Client: A phenylalanine lies exposed on the sheet of my target, a DUF4440 domain-containing protein, and my 72-residue minibinder is modelled across it.

The target sequence is: MKELLVTYYKGFAQKANWEQTLDEDFVFIMNDGEPLLGKQAYVKMCRNFCKSYQTMRVNQTIIEGDNAFVLGNYDWILPDGSTQSGNVAEIWKAENGLLKELKIYFHK

The starting binder is: SDDLEKKLNSNPYESAAKALRTLREFQRESGASFFSDPNSPIAKFFERIARRAPPEYKAKIRELLDKLLSSN

Predicted starting complex, target first:
Amino acid sequence: MKELLVTYYKGFAQKANWEQTLDEDFVFIMNDGEPLLGKQAYVKMCRNFCKSYQTMRVNQTIIEGDNAFVLGNYDWILPDGSTQSGNVAEIWKAENGLLKELKIYFHK
Amino acid sequence: SDDLEKKLNSNPYESAAKALRTLREFQRESGASFFSDPNSPIAKFFERIARRAPPEYKAKIRELLDKLLSSN
């Protein structure tokens, strides 16, 4: 789990090499909404989101076997030039050496 | 970065207590419901942490988690 998350977050910030940490059947869930199924759908969503993404600061991390909890804060610039900030809580699952699922709660 | 690796190597039970306090503040300030479903991945994650915590952390983690589960 630890090495996967290091590769994911470093790669996400650098906009390279984070995608390889994800399982082909990756599942993403935001704010208890409908699951977004599949690695490629998640990658496409993230690339659109990252056009405005500035930084994420990791505040707390807890690893428990193949599960991890991450609490962070992020900033991004909206199209009008203003900055939006928010907090995110993340639950990660890994399976067979890859990230299998991410569930987030994000609120300002 | 080195800061991320340092946080990933921190004591998980101390980090869990801090995270639970911060999640309680989030719920109070934003109205977000992280623990409305006790079967959610977040709730199950922290129940395992609370069960496995060593004696010096167990009572505090249990107290914090119970407050979140009872819907402040």

Consultant: That is target Phe69. Binder helices 2 and 3 cover it and neighbouring Ile62, while helix 1 lies between a target helix and the sheet's edge. Nothing here is measured: both structures and outcomes are computed. Each candidate is compared with the parent sequence, the best design so far.

Client: Is Ala16→Lys likely to make the binder stickier?

Consultant: No, likely far less sticky. Binder Ala16, in helix 2, only grazes target Ile62, and with lysine the binder has no reliable placement. A long, charged side chain probably fits poorly beside that hydrophobic residue.

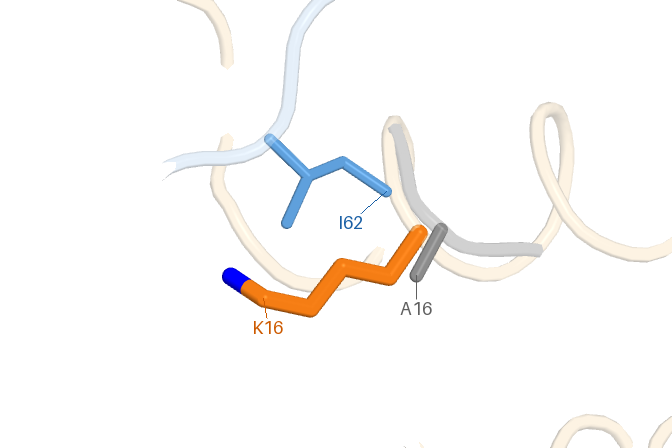
Ala16→Lys beside target Ile62, with the old side chain gray, the new one orange and target residues blue. Dashes in these pictures mark polar contacts in a single prediction; the text follows the consensus of the predictions, so the two can differ.

Client: Should I expect Ser15→Arg/Phe45→Ile/Phe46→Ile to leave binding intact, or change it?

Consultant: Expect a change for the worse. In the parent sequence, all three positions touch target Ile62, and both helix 3 rings also meet target Phe69. The candidate's pose is uncertain, and no single edit can be blamed.

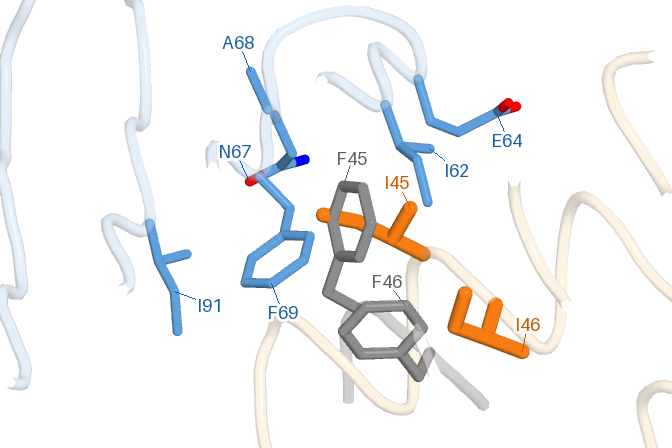
Phe45→Ile/Phe46→Ile with target Ile62, Phe69 and Ile91.

Client: How would you sort Ala16→Phe: stronger binder, weaker binder, or no change?

Consultant: A much weaker binder is predicted. Alanine's light touch on target Ile62 gives way to an unresolved pose. Since a hydrophobic ring fares as poorly as lysine, size is the likelier problem.

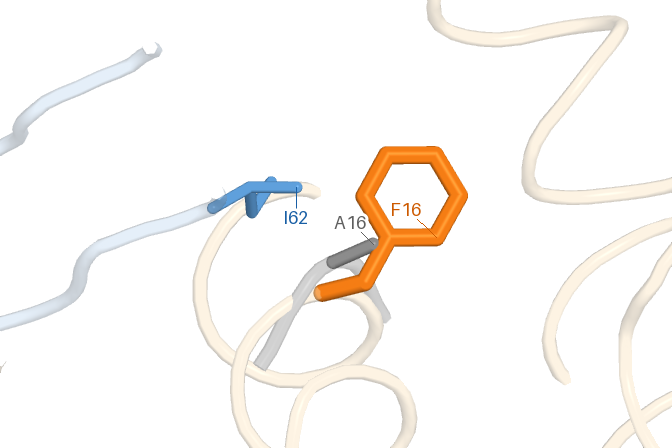
Ala16→Phe beside target Ile62.

Client: Does Phe45→Ile alone make the association less stable?

Consultant: Yes, it is predicted to become less stable. The binder's ring spans target Ile62, Glu64, Asn67, Ala68, Phe69 and Ile91, whereas isoleucine reaches only Asn67. A shorter, branched side chain apparently cannot cover this broad patch.

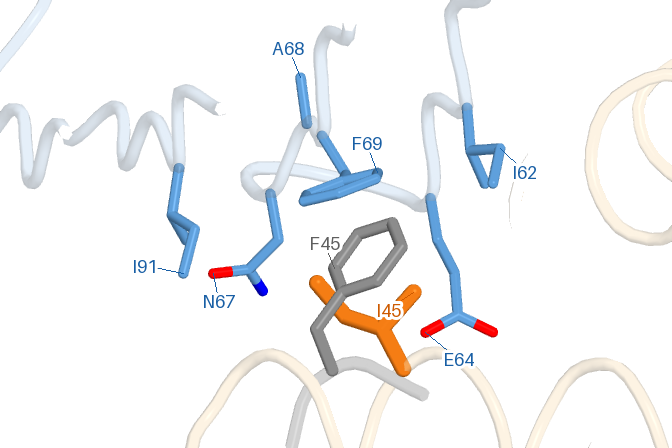
Phe45→Ile with target Ile62, Asn67, Phe69 and Ile91.

Client: Is Leu8→Arg likely to make the binder stickier?

Consultant: No, likely less sticky. Binder Leu8, in helix 1, rests against target Lys2, Thr61 and Ile63, with a backbone hydrogen bond to Thr61. Arginine leaves the placement uncertain, perhaps because it brings bulk and positive charge near that lysine.

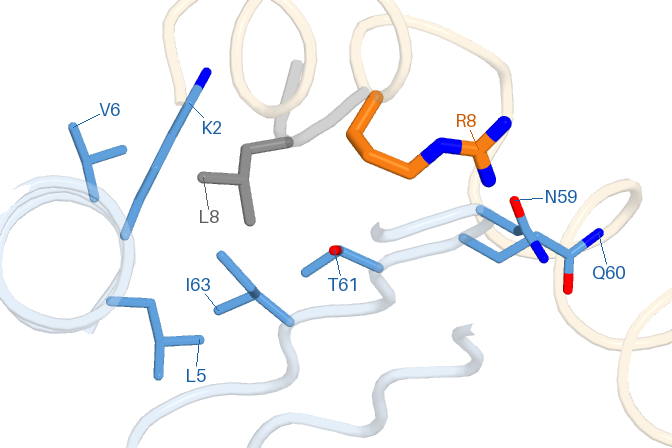
Leu8→Arg with target Lys2, Thr61 and Ile63.

Client: Should I expect Thr22→Arg to leave binding intact, or change it?

Consultant: Expect a large change for the better. Threonine in binder helix 2 touches target Leu71; arginine keeps that contact and reaches target Asn59. Binder Phe26 also gains target Tyr105 and Phe106. A longer side chain may cover the leucine while extending its polar tip beyond it. This becomes the parent sequence.

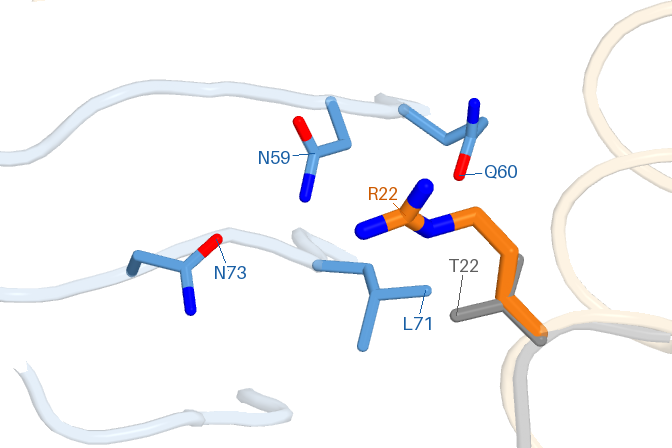
Thr22→Arg with target Asn59, Gln60 and Leu71.

Client: Sort Leu23→Val: stronger, weaker, or no change?

Consultant: Much weaker, by prediction. Binder Leu23, in helix 2, lies against target Phe69. Valine keeps that contact and adds target Leu71, but binder Ser15 and Lys18 lose target Ile62 and Gln60, respectively. Valine is shorter and less suited to helices, so the helix may settle differently.

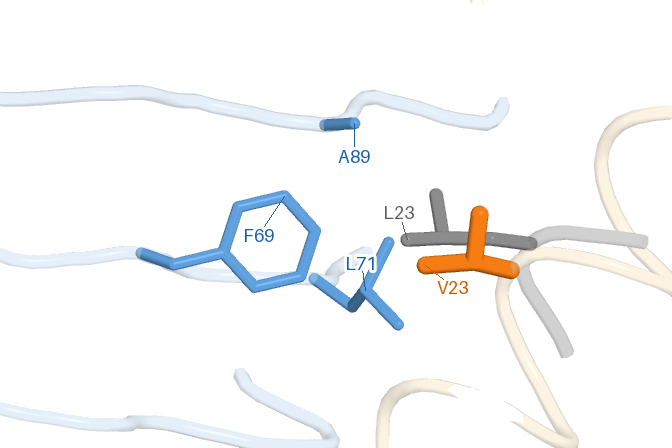
Leu23→Val with target Phe69, Leu71 and Ala89.

Client: Does Pro12→Leu/Phe45→Val/Arg48→Lys make the association less stable?

Consultant: Yes, far less stable in the prediction. Leucine makes fuller contact with target Ile62 than proline does, and lysine preserves the salt bridge to target Glu64. Valine, however, retains only Glu64 from the ring's broad footprint. That loss plausibly contributes, though these edits are not separated.

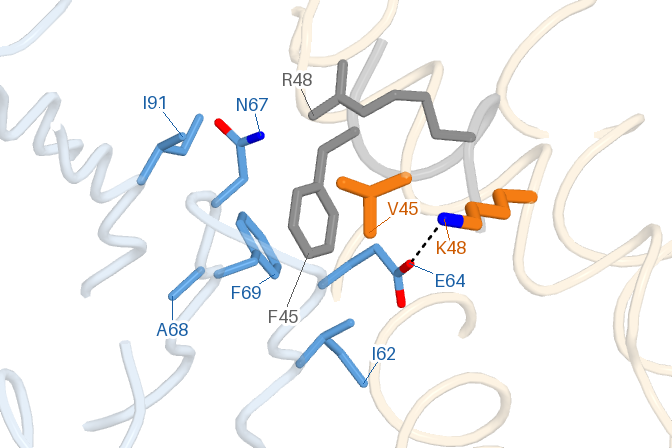
Phe45→Val/Arg48→Lys with target Ile62, Glu64 and Phe69.

Client: Is Leu23→Tyr/Phe35→Tyr/Arg48→Asp likely to make the binder stickier?

Consultant: No, likely far less sticky. The original residues meet target Phe69, Tyr105 and Glu64, respectively, and the candidate has no dependable pose. Aspartate could repel that glutamate, or binder Tyr23 could crowd the sheet.

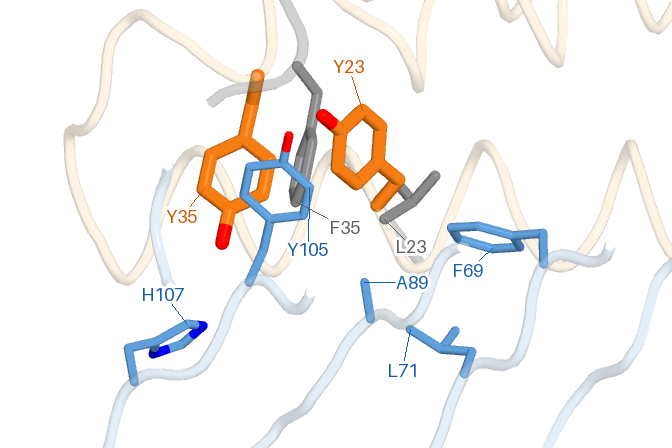
Leu23→Tyr/Phe35→Tyr with target Phe69, Leu71 and Tyr105.

Client: Should I expect Ala16→Gln to leave binding intact, or change it?

Consultant: Expect a large change for the worse. Glutamine presses against target Ile62, which alanine only brushes, but binder Ser15 loses its own contact there. Again, there seems to be little room.

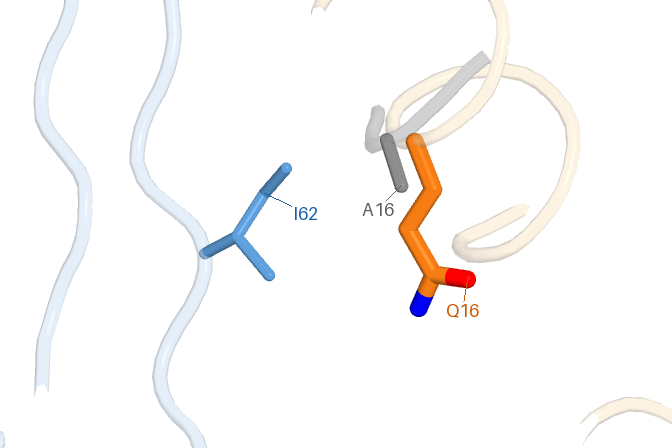
Ala16→Gln beside target Ile62.

Client: Where does Arg22→Gln fall: stronger, weaker, or no change?

Consultant: Essentially no change is predicted. Glutamine keeps target Leu71 and loses target Asn59, suggesting that neither the Asn59 contact nor the positive charge is essential. Both side chains are longer than threonine and better suited to a helix, which may matter more. The parent sequence keeps arginine.

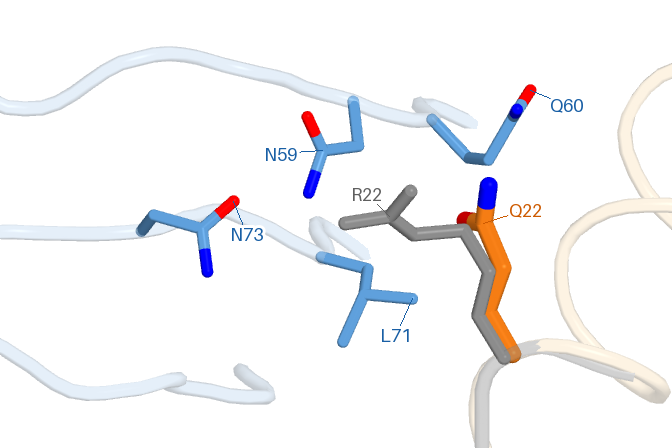
Arg22→Gln with target Asn59, Gln60 and Leu71.

Client: Does Leu8→Ala/Ser15→Gln/Phe34→Glu make the association less stable?

Consultant: No, it is predicted to become more stable. Alanine keeps target Lys2 and Thr61 but gives up Ile63. Glutamine retains target Ile62, adds Gln60 and hydrogen-bonds to the Thr61 backbone. Glutamate, in the binder's loop, keeps target Tyr105 and trades target Asn31 for a hydrogen bond to His107. The new polar contacts may explain the gain, though no edit can take sole credit. All three enter the parent sequence.

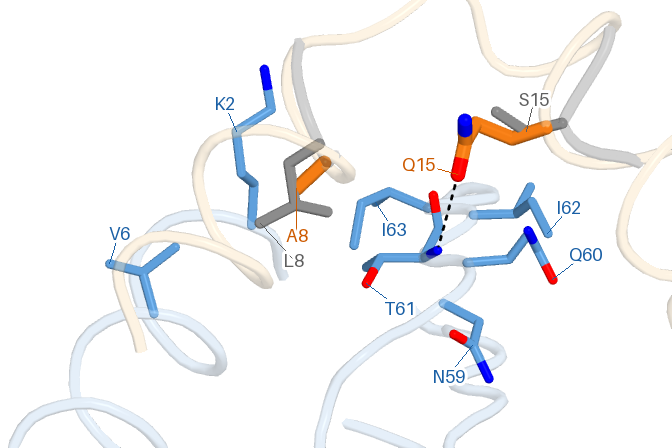
Leu8→Ala/Ser15→Gln with target Lys2, Gln60, Thr61 and Ile62.

Client: Is Leu4→Arg/Lys7→Gln/Glu34→Gln likely to make the binder stickier?

Consultant: No, likely far less sticky. Binder Leu4 nestles among target Leu5, Val6, Tyr9, Val58 and Val70, while binder Lys7 meets target Asn59 and Thr61. Neither replacement holds a consistent contact, and binder Gln34 loses target His107. A charge in that hydrophobic pocket may dislodge helix 1.

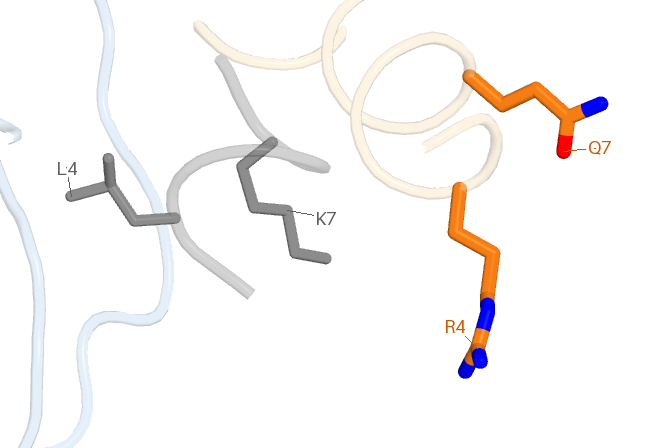
Leu4→Arg/Lys7→Gln, with the old binder overlaid on the new pose and no target residue near enough to draw.

Client: Should I expect Ser30→Tyr to leave binding intact, or change it?

Consultant: Expect a change for the worse. At the end of binder helix 2, tyrosine keeps target His107 and adds a hydrogen bond to the backbone of target Lys108. However, binder Ser1, Leu23 and Phe26 lose target Lys10, Leu71 and Val88, respectively. Accommodating the ring may cost more than the bond returns.

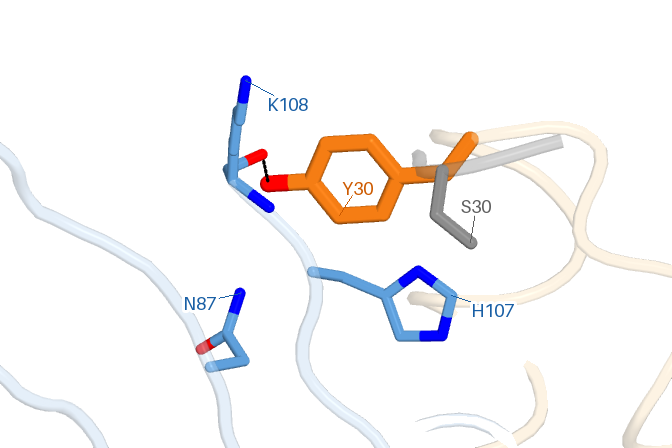
Ser30→Tyr with target Asn87, His107 and Lys108.

Client: Sort Leu4→Arg/Glu5→Gln/Leu23→Met: stronger, weaker, or no change?

Consultant: Predicted to be much weaker. Binder position 4 again leaves its pocket, and position 5 loses target Val6 and the salt bridge to target Lys10. Methionine keeps target Phe69, swapping Leu71 for Ala89. Arginine is a recurring suspect, but it comes with other edits each time.

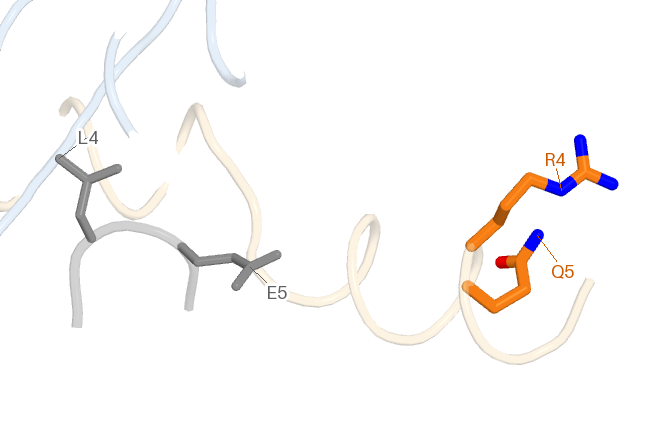
Leu4→Arg/Glu5→Gln, with the old binder overlaid on the new pose and the target too distant to draw.

Client: Does Lys7→Gln/Asn9→Asp/Ser40→Asn make the association less stable?

Consultant: No, predicted stability is about the same. Glutamine adds hydrogen bonds along the target backbone from Val58 to Thr61, aspartate turns a hydrogen bond with target Lys2 into a salt bridge, and the loop asparagine newly bonds to target Tyr105. Possibly offsetting this, binder Leu4 loses target Val70 and binder Glu5 loses its salt bridge. The parent sequence stays.

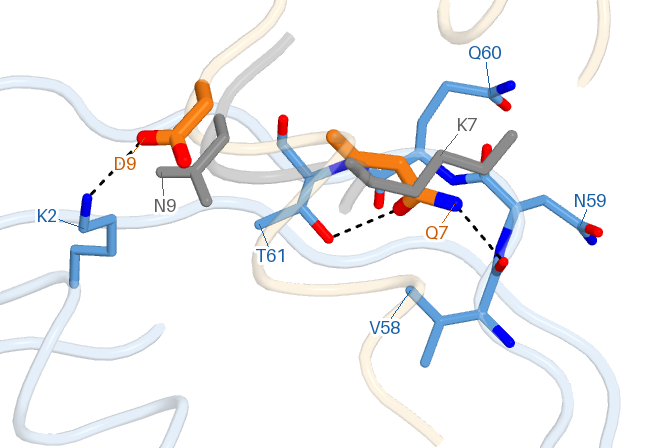
Lys7→Gln/Asn9→Asp with target Lys2 and Val58 through Thr61.

Client: Is Phe45→Glu likely to make the binder stickier?

Consultant: No, likely far less sticky. The ring covering target Ile62 and Phe69 is gone, and no trustworthy pose emerges. A carboxylate probably suits neither that nonpolar surface nor nearby target Glu64.

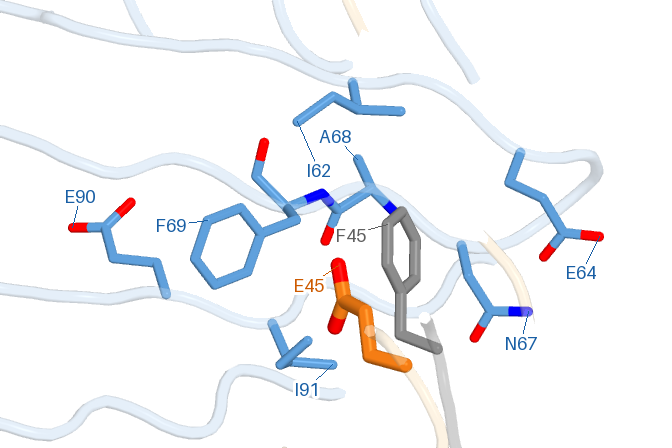
Phe45→Glu overlaid on the earlier design's pose, with target Ile62, Glu64 and Phe69.

Client: Should I expect Glu5→Phe/Ala16→Gly/Glu29→Leu to leave binding intact, or change it?

Consultant: Expect a large change for the worse. Phenylalanine forfeits the salt bridge to target Lys10 and spreads over target Leu5, Val6, Tyr9 and Thr61, seemingly displacing binder Leu4 from much of its pocket. Glycine still skims target Ile62 but may loosen helix 2, and leucine loses the hydrogen bond to target Asn87. Any of these could contribute.

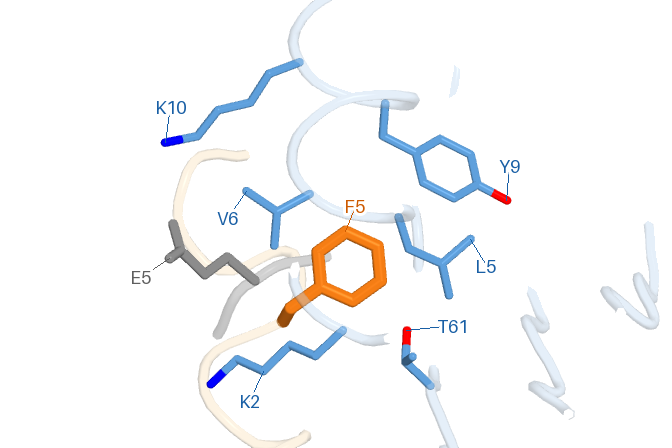
Glu5→Phe with target Leu5, Val6, Tyr9 and Lys10.

Client: Which design comes out best overall?

Consultant: The one carrying Leu8→Ala/Ser15→Gln/Thr22→Arg/Phe34→Glu, which has a confidently modelled interface and is predicted to bind far better than the start.

Its sequence is: SDDLEKKANSNPYEQAAKALRRLREFQRESGASEFSDPNSPIAKFFERIARRAPPEYKAKIRELLDKLLSSN

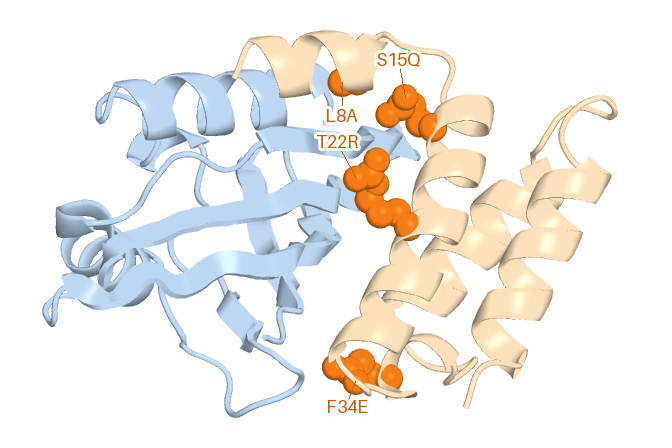
The final complex, with the target pale blue, the binder pale orange and side chains that differ from the start as orange spheres.

Client: So what does this target want from a binder?

Consultant: The predictions favor a hydrophobic centre: the broad ring of binder Phe45, alongside Phe46, over target Ile62 and Phe69, with binder Leu23 against target Phe69 and Leu71. Binder Leu4 appears to anchor helix 1 in the pocket by target Tyr9.

Around that centre, they favor alanine at binder position 16 and a long polar side chain, arginine or glutamine, at 22. Binder Ala8, Gln15 and Glu34 are favored as a group, with the latter two hydrogen-bonding to target Thr61 and His107. Salt bridges link binder Glu5 to target Lys10, and binder Arg48 and Arg52 to target Glu64, though their individual worth is untested.

In the binder, the predictions disfavor larger residues at 16, smaller or acidic ones at 45, valine at 23, tyrosine at 30, and arginine at 8 and probably 4. They also suggest weighing every new contact against those it displaces.